The nanobody covers a patch of strands and loops on translation initiation factor IF-1 from Acidobacteriota, where prolines and other nonpolar residues lie alongside a few charged side chains.

Target sequence: MDSDGEGSAGRRAQVVGTVTETLPSAMYRVRLDDGPFVMVHIADRTDRNFVRILVGDRVRVELSPVDIGRGRIVGKI

Starting nanobody: QVQLQESGGGLVQPGGSLRLSCAASGRNFNIFAWSWFRQAPGKEREFVATAFVSLGSTFYADSVQGRFTVSRDNAKNTVYLQMNSLKPEDTAVYYCAILVYYPGEPTELYWGQGTQVTVSS

Structure prediction before any mutation:
């Protein structure tokens, strides 16, 4: 069920950061370039070329305007 | 550590306007995001708007898009919610929330105590 977070369809809060830690259950800690650490997971419909996420990887993160403090990795850079 | 003061609620006629304020105070914090949520009697709390500080972008729930506007006064650590063209369906307790981070620490989420907005004919 992934329809409930789309209150702002057509706009995205995307930022770039670096993976600093891999965590259980396919979670990651990401340091945003001009911001804090955030806890993220891989988005459902992501680019296939980042199936494996490692510490040090540069990633694009979509922040949730609805569930603030959370986000998801939507691509590698 | 962070305290929020909300104000500006009240009773207004349909079609009217109100401006809510939320001021944050405390020591040595940075604000990552400001958010407004609301909860009507008997309903779940719902998202209204979020402003991400460093992105400079603002996002709104579909039900308020075009009628509500978020603005900030960075010098005062205050965010505002300008509510125009108010409808009875906007009646709710409005909550301010902020996501802060401290030097060298993860983010923390703080909530205000809420302010009542009543839109009644």
């Amino acid at each position: 069920m992934d329809s409930d977070g789309e209150g702002s369809a057509g706009r995205r809060a995307q930022v770039v950061g670096t993976v600093t830690e891999t965590l259980p259950s396919a979670m990651y800690r990401v340091r945003l370039d001009d911001g804090p650490f955030v806890m993220v997971h891989i988005a459902d419909r992501t680019d296939r070329n980042f199936v494996r996420i490692l510490v040090g990887d540069r990633v694009r993160v979509e922040l949730s305007p609805v569930d603030i403090g959370r986000g998801r990795i939507v691509g590698k850079i | 550590q962070v305290q929020l003061q909300e104000s500006g609620g009240g009773l207004v006629q349909p079609g009217g306007s109100l401006r809510l304020s939320c001021a944050a105070s405390g020591r040595n914090f940075n604000i990552f995001a400001w958010s407004w949520f609301r909860q009507a009697p008997g309903k779940e709390r719902e998202f209204v708007a979020t402003a991400f500080v460093s992105l400079g972008s603002t996002f709104y729930a579909d039900s308020v898009q075009g009628r509500f506007t978020v603005s900030r006064d960075n010098a005062k650590n205050t965010v505002y919610l300008q509510m125009n063209s108010l409808k009875p369906e906007d009646t709710a307790v409005y909550y301010c929330a902020i996501l802060v981070y401290y030097p060298g620490e993860p983010t923390e989420l703080y909530w205000g105590q809420g302010t009542q907005v009543t839109v009644s004919s």

Numbering is sequential along each chain and follows no antibody scheme. All structures and binding effects here are computed, and experiments would be needed to confirm them.

## Step 1: L55E

Q: Leu55, in the binder's CDR2 loop, rests on target Ala13 and Val15. What does L55E do?

A: The mutation is predicted to be neutral, so the starting design remains the running best. Glutamate keeps the Ala13 contact and loses Val15, which suggests that the latter contributes little.

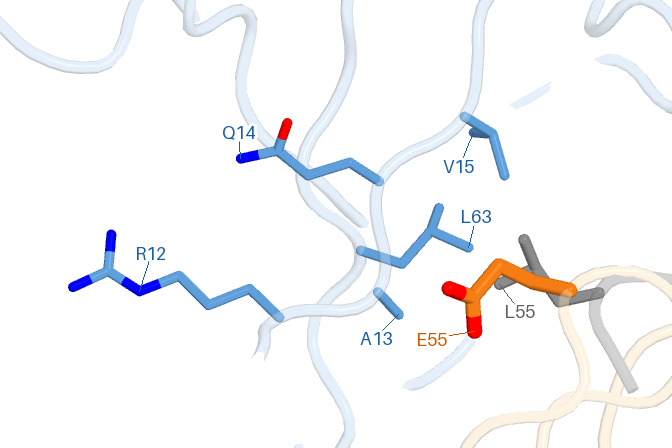
L55E beside target Arg12, Ala13, Gln14, Val15 and Leu63, with the old side chain gray, the new one orange and target residues blue. The close-ups each come from a single predicted structure, whose polar contacts are dashed; the discussion ignores those that don't recur across predictions.

## Step 2: A33V

Q: Ala33 in CDR1 makes no lasting contact with the target. How does A33V fare?

A: It is predicted to boost binding and joins the running best. Valine reaches target Ile68, as do binder Phe37 and Leu99, while binder Thr107 gains a hydrogen bond to the backbone of target Phe37. The two added methyl groups probably fill out a nonpolar cluster around Ile68.

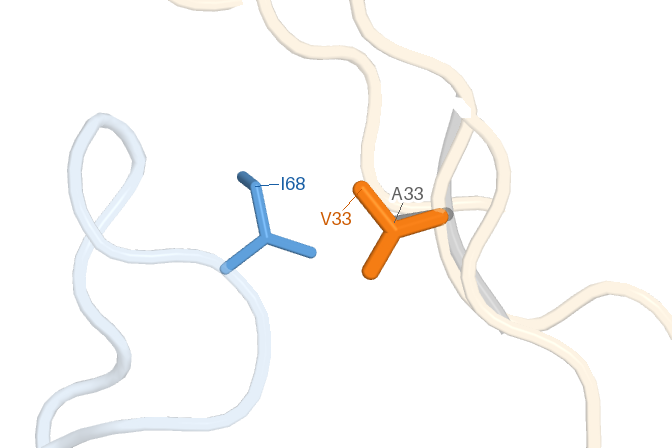
A33V with target Ile68.

## Step 3: T58V

Q: Thr58 in CDR2 has no consistent target partner. What follows from T58V?

A: Binding is predicted to stay about the same, and threonine is kept. The backbone of Val58 hydrogen-bonds to target Arg11, but this new contact brings no evident advantage.

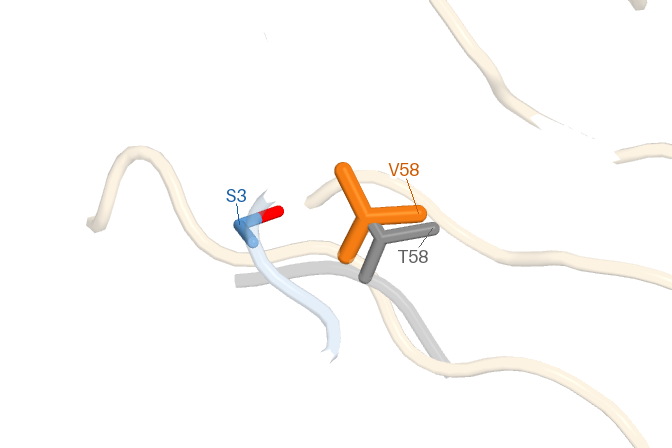
T58V with target Ser3.

## Step 4: L109I

Q: Leu109 in CDR3 lies against target Ile68. Does L109I make a difference?

A: The swap is predicted to be tolerated, without a gain, and is not adopted. Isoleucine still meets Ile68, while other binder contacts rearrange in both directions. Either branching pattern seems to suit this nonpolar spot.

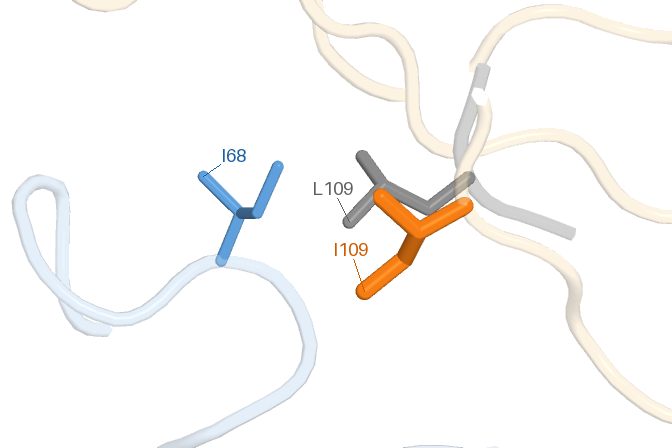
L109I with target Ile68.

## Step 5: E105G

Q: Glu105 in CDR3 only grazes target Phe37. What happens with E105G?

A: This mutation is predicted to be advantageous and is carried forward with A33V. The Gly105 backbone hydrogen-bonds to target Arg31. Binder Leu99 and Thr107 settle on target Pro36, and binder Tyr101 on target Asp34, although binder Ser54 loses its hydrogen bond to Asp34. Glycine's backbone freedom may let the loop fit more closely.

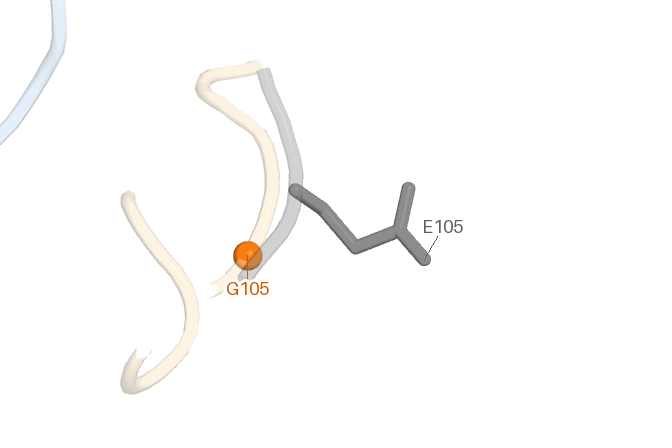
E105G, with no target residue near enough to draw.

## Step 6: L55P

Q: Binder Leu55 contacts target Ala13 and Val15. What is the effect of L55P?

A: A neutral effect is predicted, and leucine stays. Proline holds neither contact, again suggesting that this position carries little of the interface.

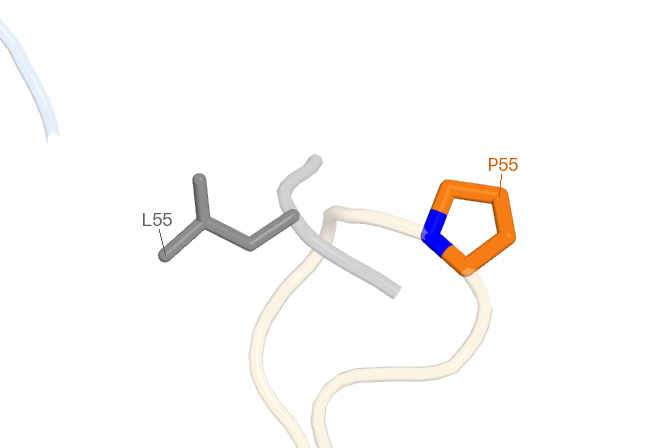
L55P, with the old binder overlaid on the new pose and no target residue close enough to show.

## Step 7: G105K

Q: Binder Gly105 bonds through its backbone to target Arg31. How does G105K compare?

A: Lysine is predicted to diminish binding, so glycine remains. Lys105 merely brushes target Phe37, the Arg31 bond disappears, and binder Leu99 and Thr107 come off target Pro36. Restoring a side chain may restrict the loop shape that glycine allows.

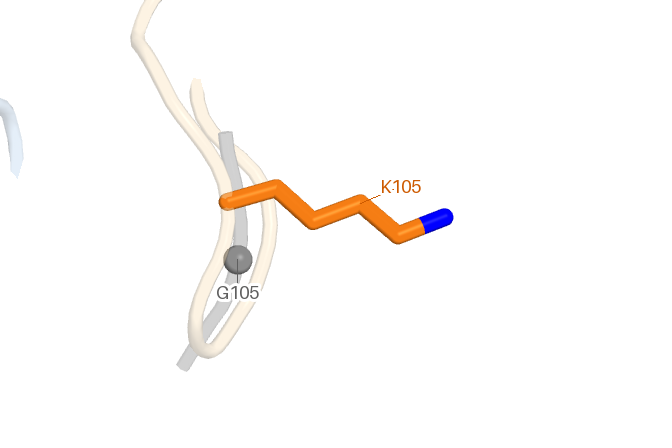
G105K, with the old binder superimposed on the new pose and no target residue within drawing range.

## Step 8: T107K

Q: Thr107 in CDR3 sits against target Pro36 and Phe37 and hydrogen-bonds to the latter's backbone. What does T107K bring?

A: It is predicted to be strongly deleterious and is dropped. Lysine retains the hydrogen bond and the Pro36 contact but no longer packs against Phe37. Neighboring contacts also go, including the bond from binder Gly105 to target Arg31. A long, charged side chain probably fits poorly here and unsettles the loop.

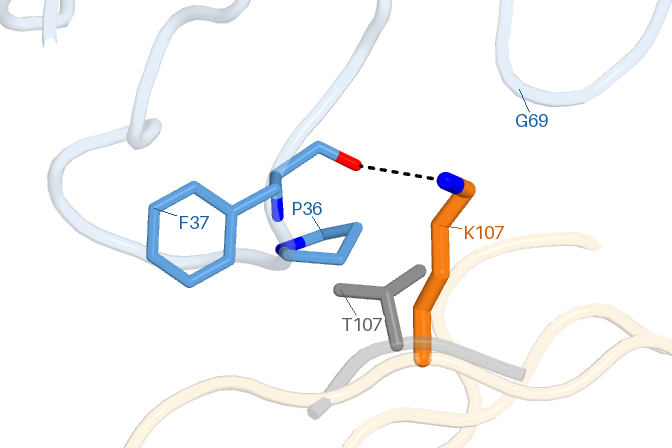
T107K among target Pro36, Phe37 and Gly69.

## Step 9: G105M

Q: G105M puts methionine in place of the binder glycine that bonds to target Arg31. What results?

A: The change is predicted to be damaging, and the running best stands. Met105 finds no stable target contact, and three other CDR3 residues each lose some packing. Since methionine is uncharged, charge alone is unlikely to explain the preference for glycine.

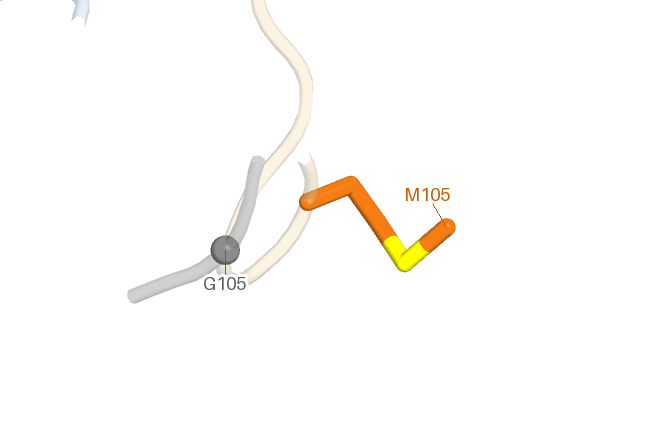
G105M, with no target residue close enough to appear.

## Step 10: G105L

Q: What about G105L, which places a branched side chain at the same binder link to target Arg31?

A: Leucine is predicted to diminish binding and is set aside. It only skims target Phe37, and the Arg31 bond is lost. Glutamate, lysine, methionine and leucine all trail glycine, pointing to a need for flexibility or minimal size.

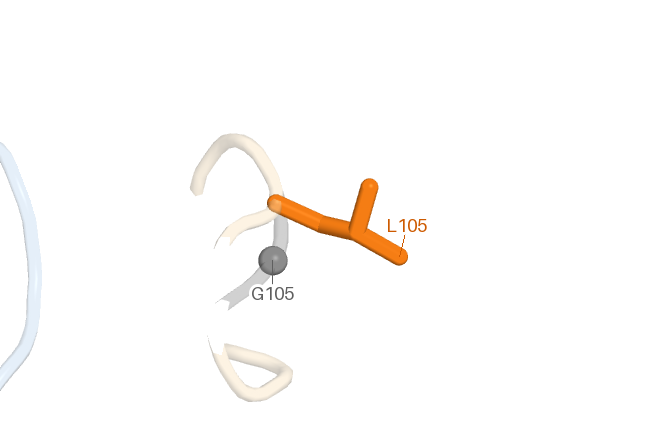
G105L, with the old binder laid over the new pose and no target residue near enough to draw.

## Step 11: T107A

Q: Binder Thr107 touches target Pro36 and Phe37 and bonds to the backbone of Phe37. How does T107A fare?

A: The mutation is predicted to be deleterious, though less so than T107K, and threonine is retained. Alanine keeps only Pro36, and binder Gly105 loses its bond to target Arg31. Threonine appears to combine compact packing with hydrogen bonding in a way neither replacement matches.

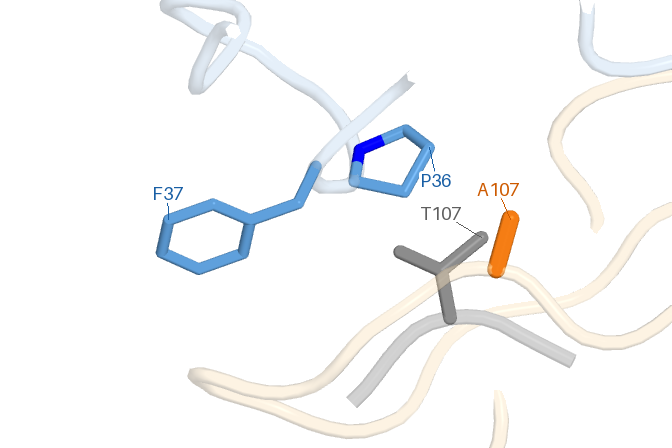
T107A with target Pro36 and Phe37.

## Step 12: Y101I

Q: Tyr101 in CDR3 lies across target Asp34, Gly35 and Pro36, hydrogen-bonding to the Asp34 backbone. What does Y101I do?

A: Predicted binding diminishes, so tyrosine stays. Isoleucine covers Gly35 and Pro36 but misses Asp34, and the link between binder Gly105 and target Arg31 breaks. The shorter side chain likely suffers from lacking tyrosine's reach and hydroxyl group.

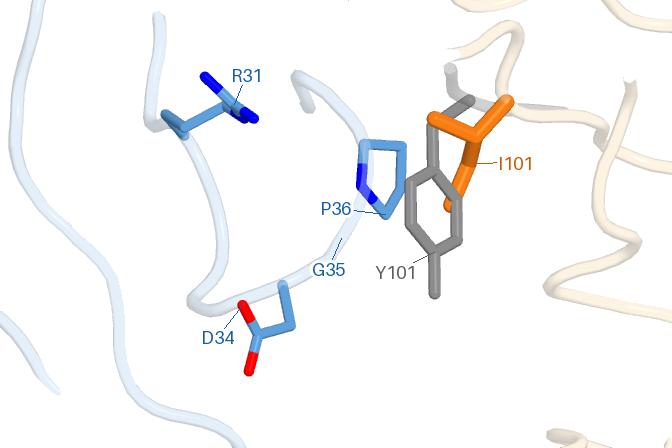
Y101I beside target Arg31, Asp34, Gly35 and Pro36.

## Step 13: S57E

Q: Ser57 in CDR2 has no regular contact with the target. What is the effect of S57E?

A: It is predicted to be neutral and is not carried forward. Glutamate leans on target Arg11. Their charges are complementary, but exposure to water may leave little net benefit.

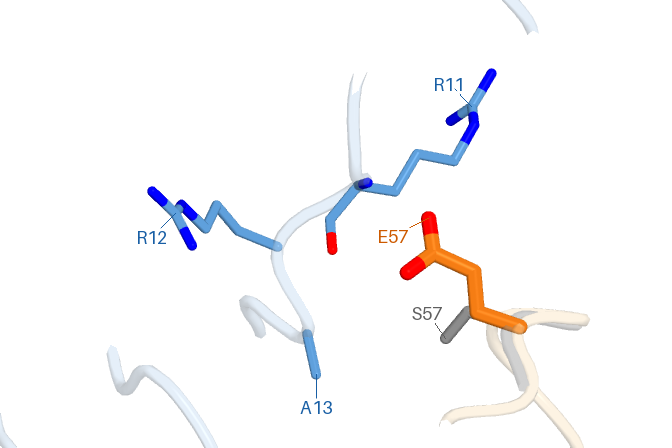
S57E near target Arg11, Arg12 and Ala13.

## Step 14: L55I

Q: With binder Leu55 resting on target Ala13 and Val15, how does L55I compare?

A: Isoleucine is predicted to be tolerated, leaving the running best unchanged. It preserves both contacts, yet glutamate and proline do about as well with less, so this position seems permissive.

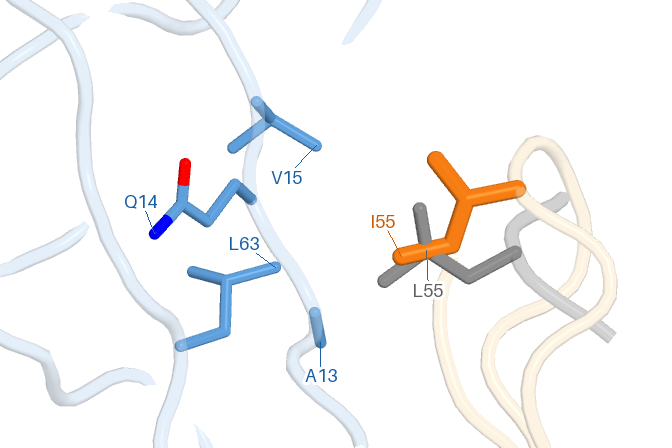
L55I beside target Ala13, Gln14, Val15 and Leu63.

## Step 15: Y101G

Q: Binder Tyr101 spans target Asp34, Gly35 and Pro36. What follows from Y101G?

A: Glycine here is predicted to be damaging and is not kept. It makes no persistent target contact, and the nanobody shifts. Binder Phe32 and Ser54 pick up Asp34, but binder Gly105 loses target Arg31. Together with Y101I, this suggests that tyrosine helps hold CDR3 in place.

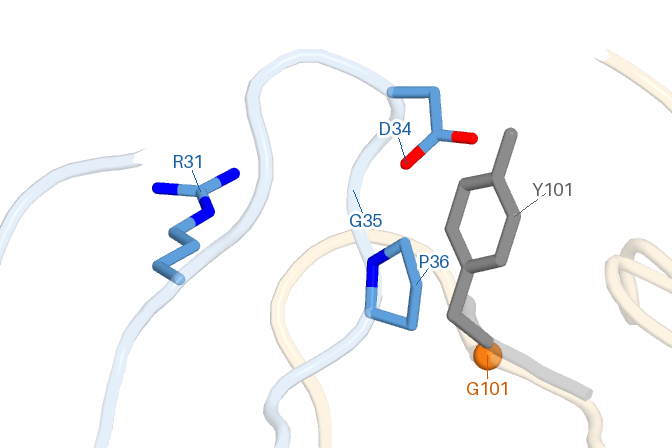
Y101G with target Arg31, Asp34, Gly35 and Pro36.

## Step 16: L109V

Q: Binder Leu109 touches target Ile68. What happens with L109V?

A: The prediction is neutral, and leucine remains. Valine still contacts Ile68 and binder Trp111 joins it, perhaps offsetting the shorter side chain, while binder Phe59 loses target Arg11.

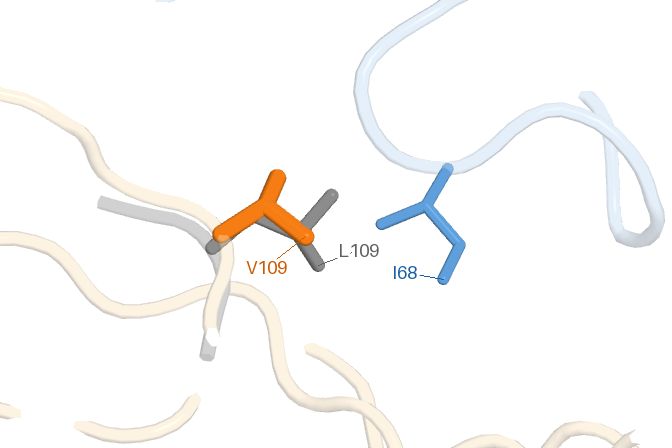
L109V with target Ile68.

## What this target wants from a binder

The best design overall carries A33V and E105G. It is predicted to bind far better than the starting nanobody, and its interface is modelled with confidence.

Final nanobody: QVQLQESGGGLVQPGGSLRLSCAASGRNFNIFVWSWFRQAPGKEREFVATAFVSLGSTFYADSVQGRFTVSRDNAKNTVYLQMNSLKPEDTAVYYCAILVYYPGGPTELYWGQGTQVTVSS

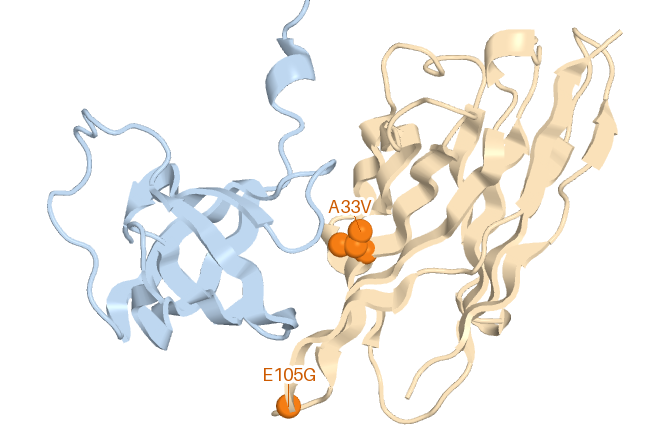
The final complex, with the target pale blue, the binder pale orange and the changes A33V and E105G as orange spheres.

The predictions favor a nonpolar surround for target Ile68, with valine preferred to alanine at binder position 33, and leucine, isoleucine or valine serving similarly at 109. Binder Phe32, Phe47, Phe52 and Phe59 together cover a patch that includes target Ala13, Leu63 and Pro65, though their individual importance is untested. Binder positions 55, 57 and 58 accept the mutations tried without a predicted gain.

Along target Arg31 to Phe37, the predictions favor a closely fitted CDR3: tyrosine at 101 for reach and hydrogen bonding, glycine at 105 for its backbone link to Arg31, and compact, polar threonine at 107. They argue against smaller side chains at 101, bulky ones at 105, and alanine or especially lysine at 107.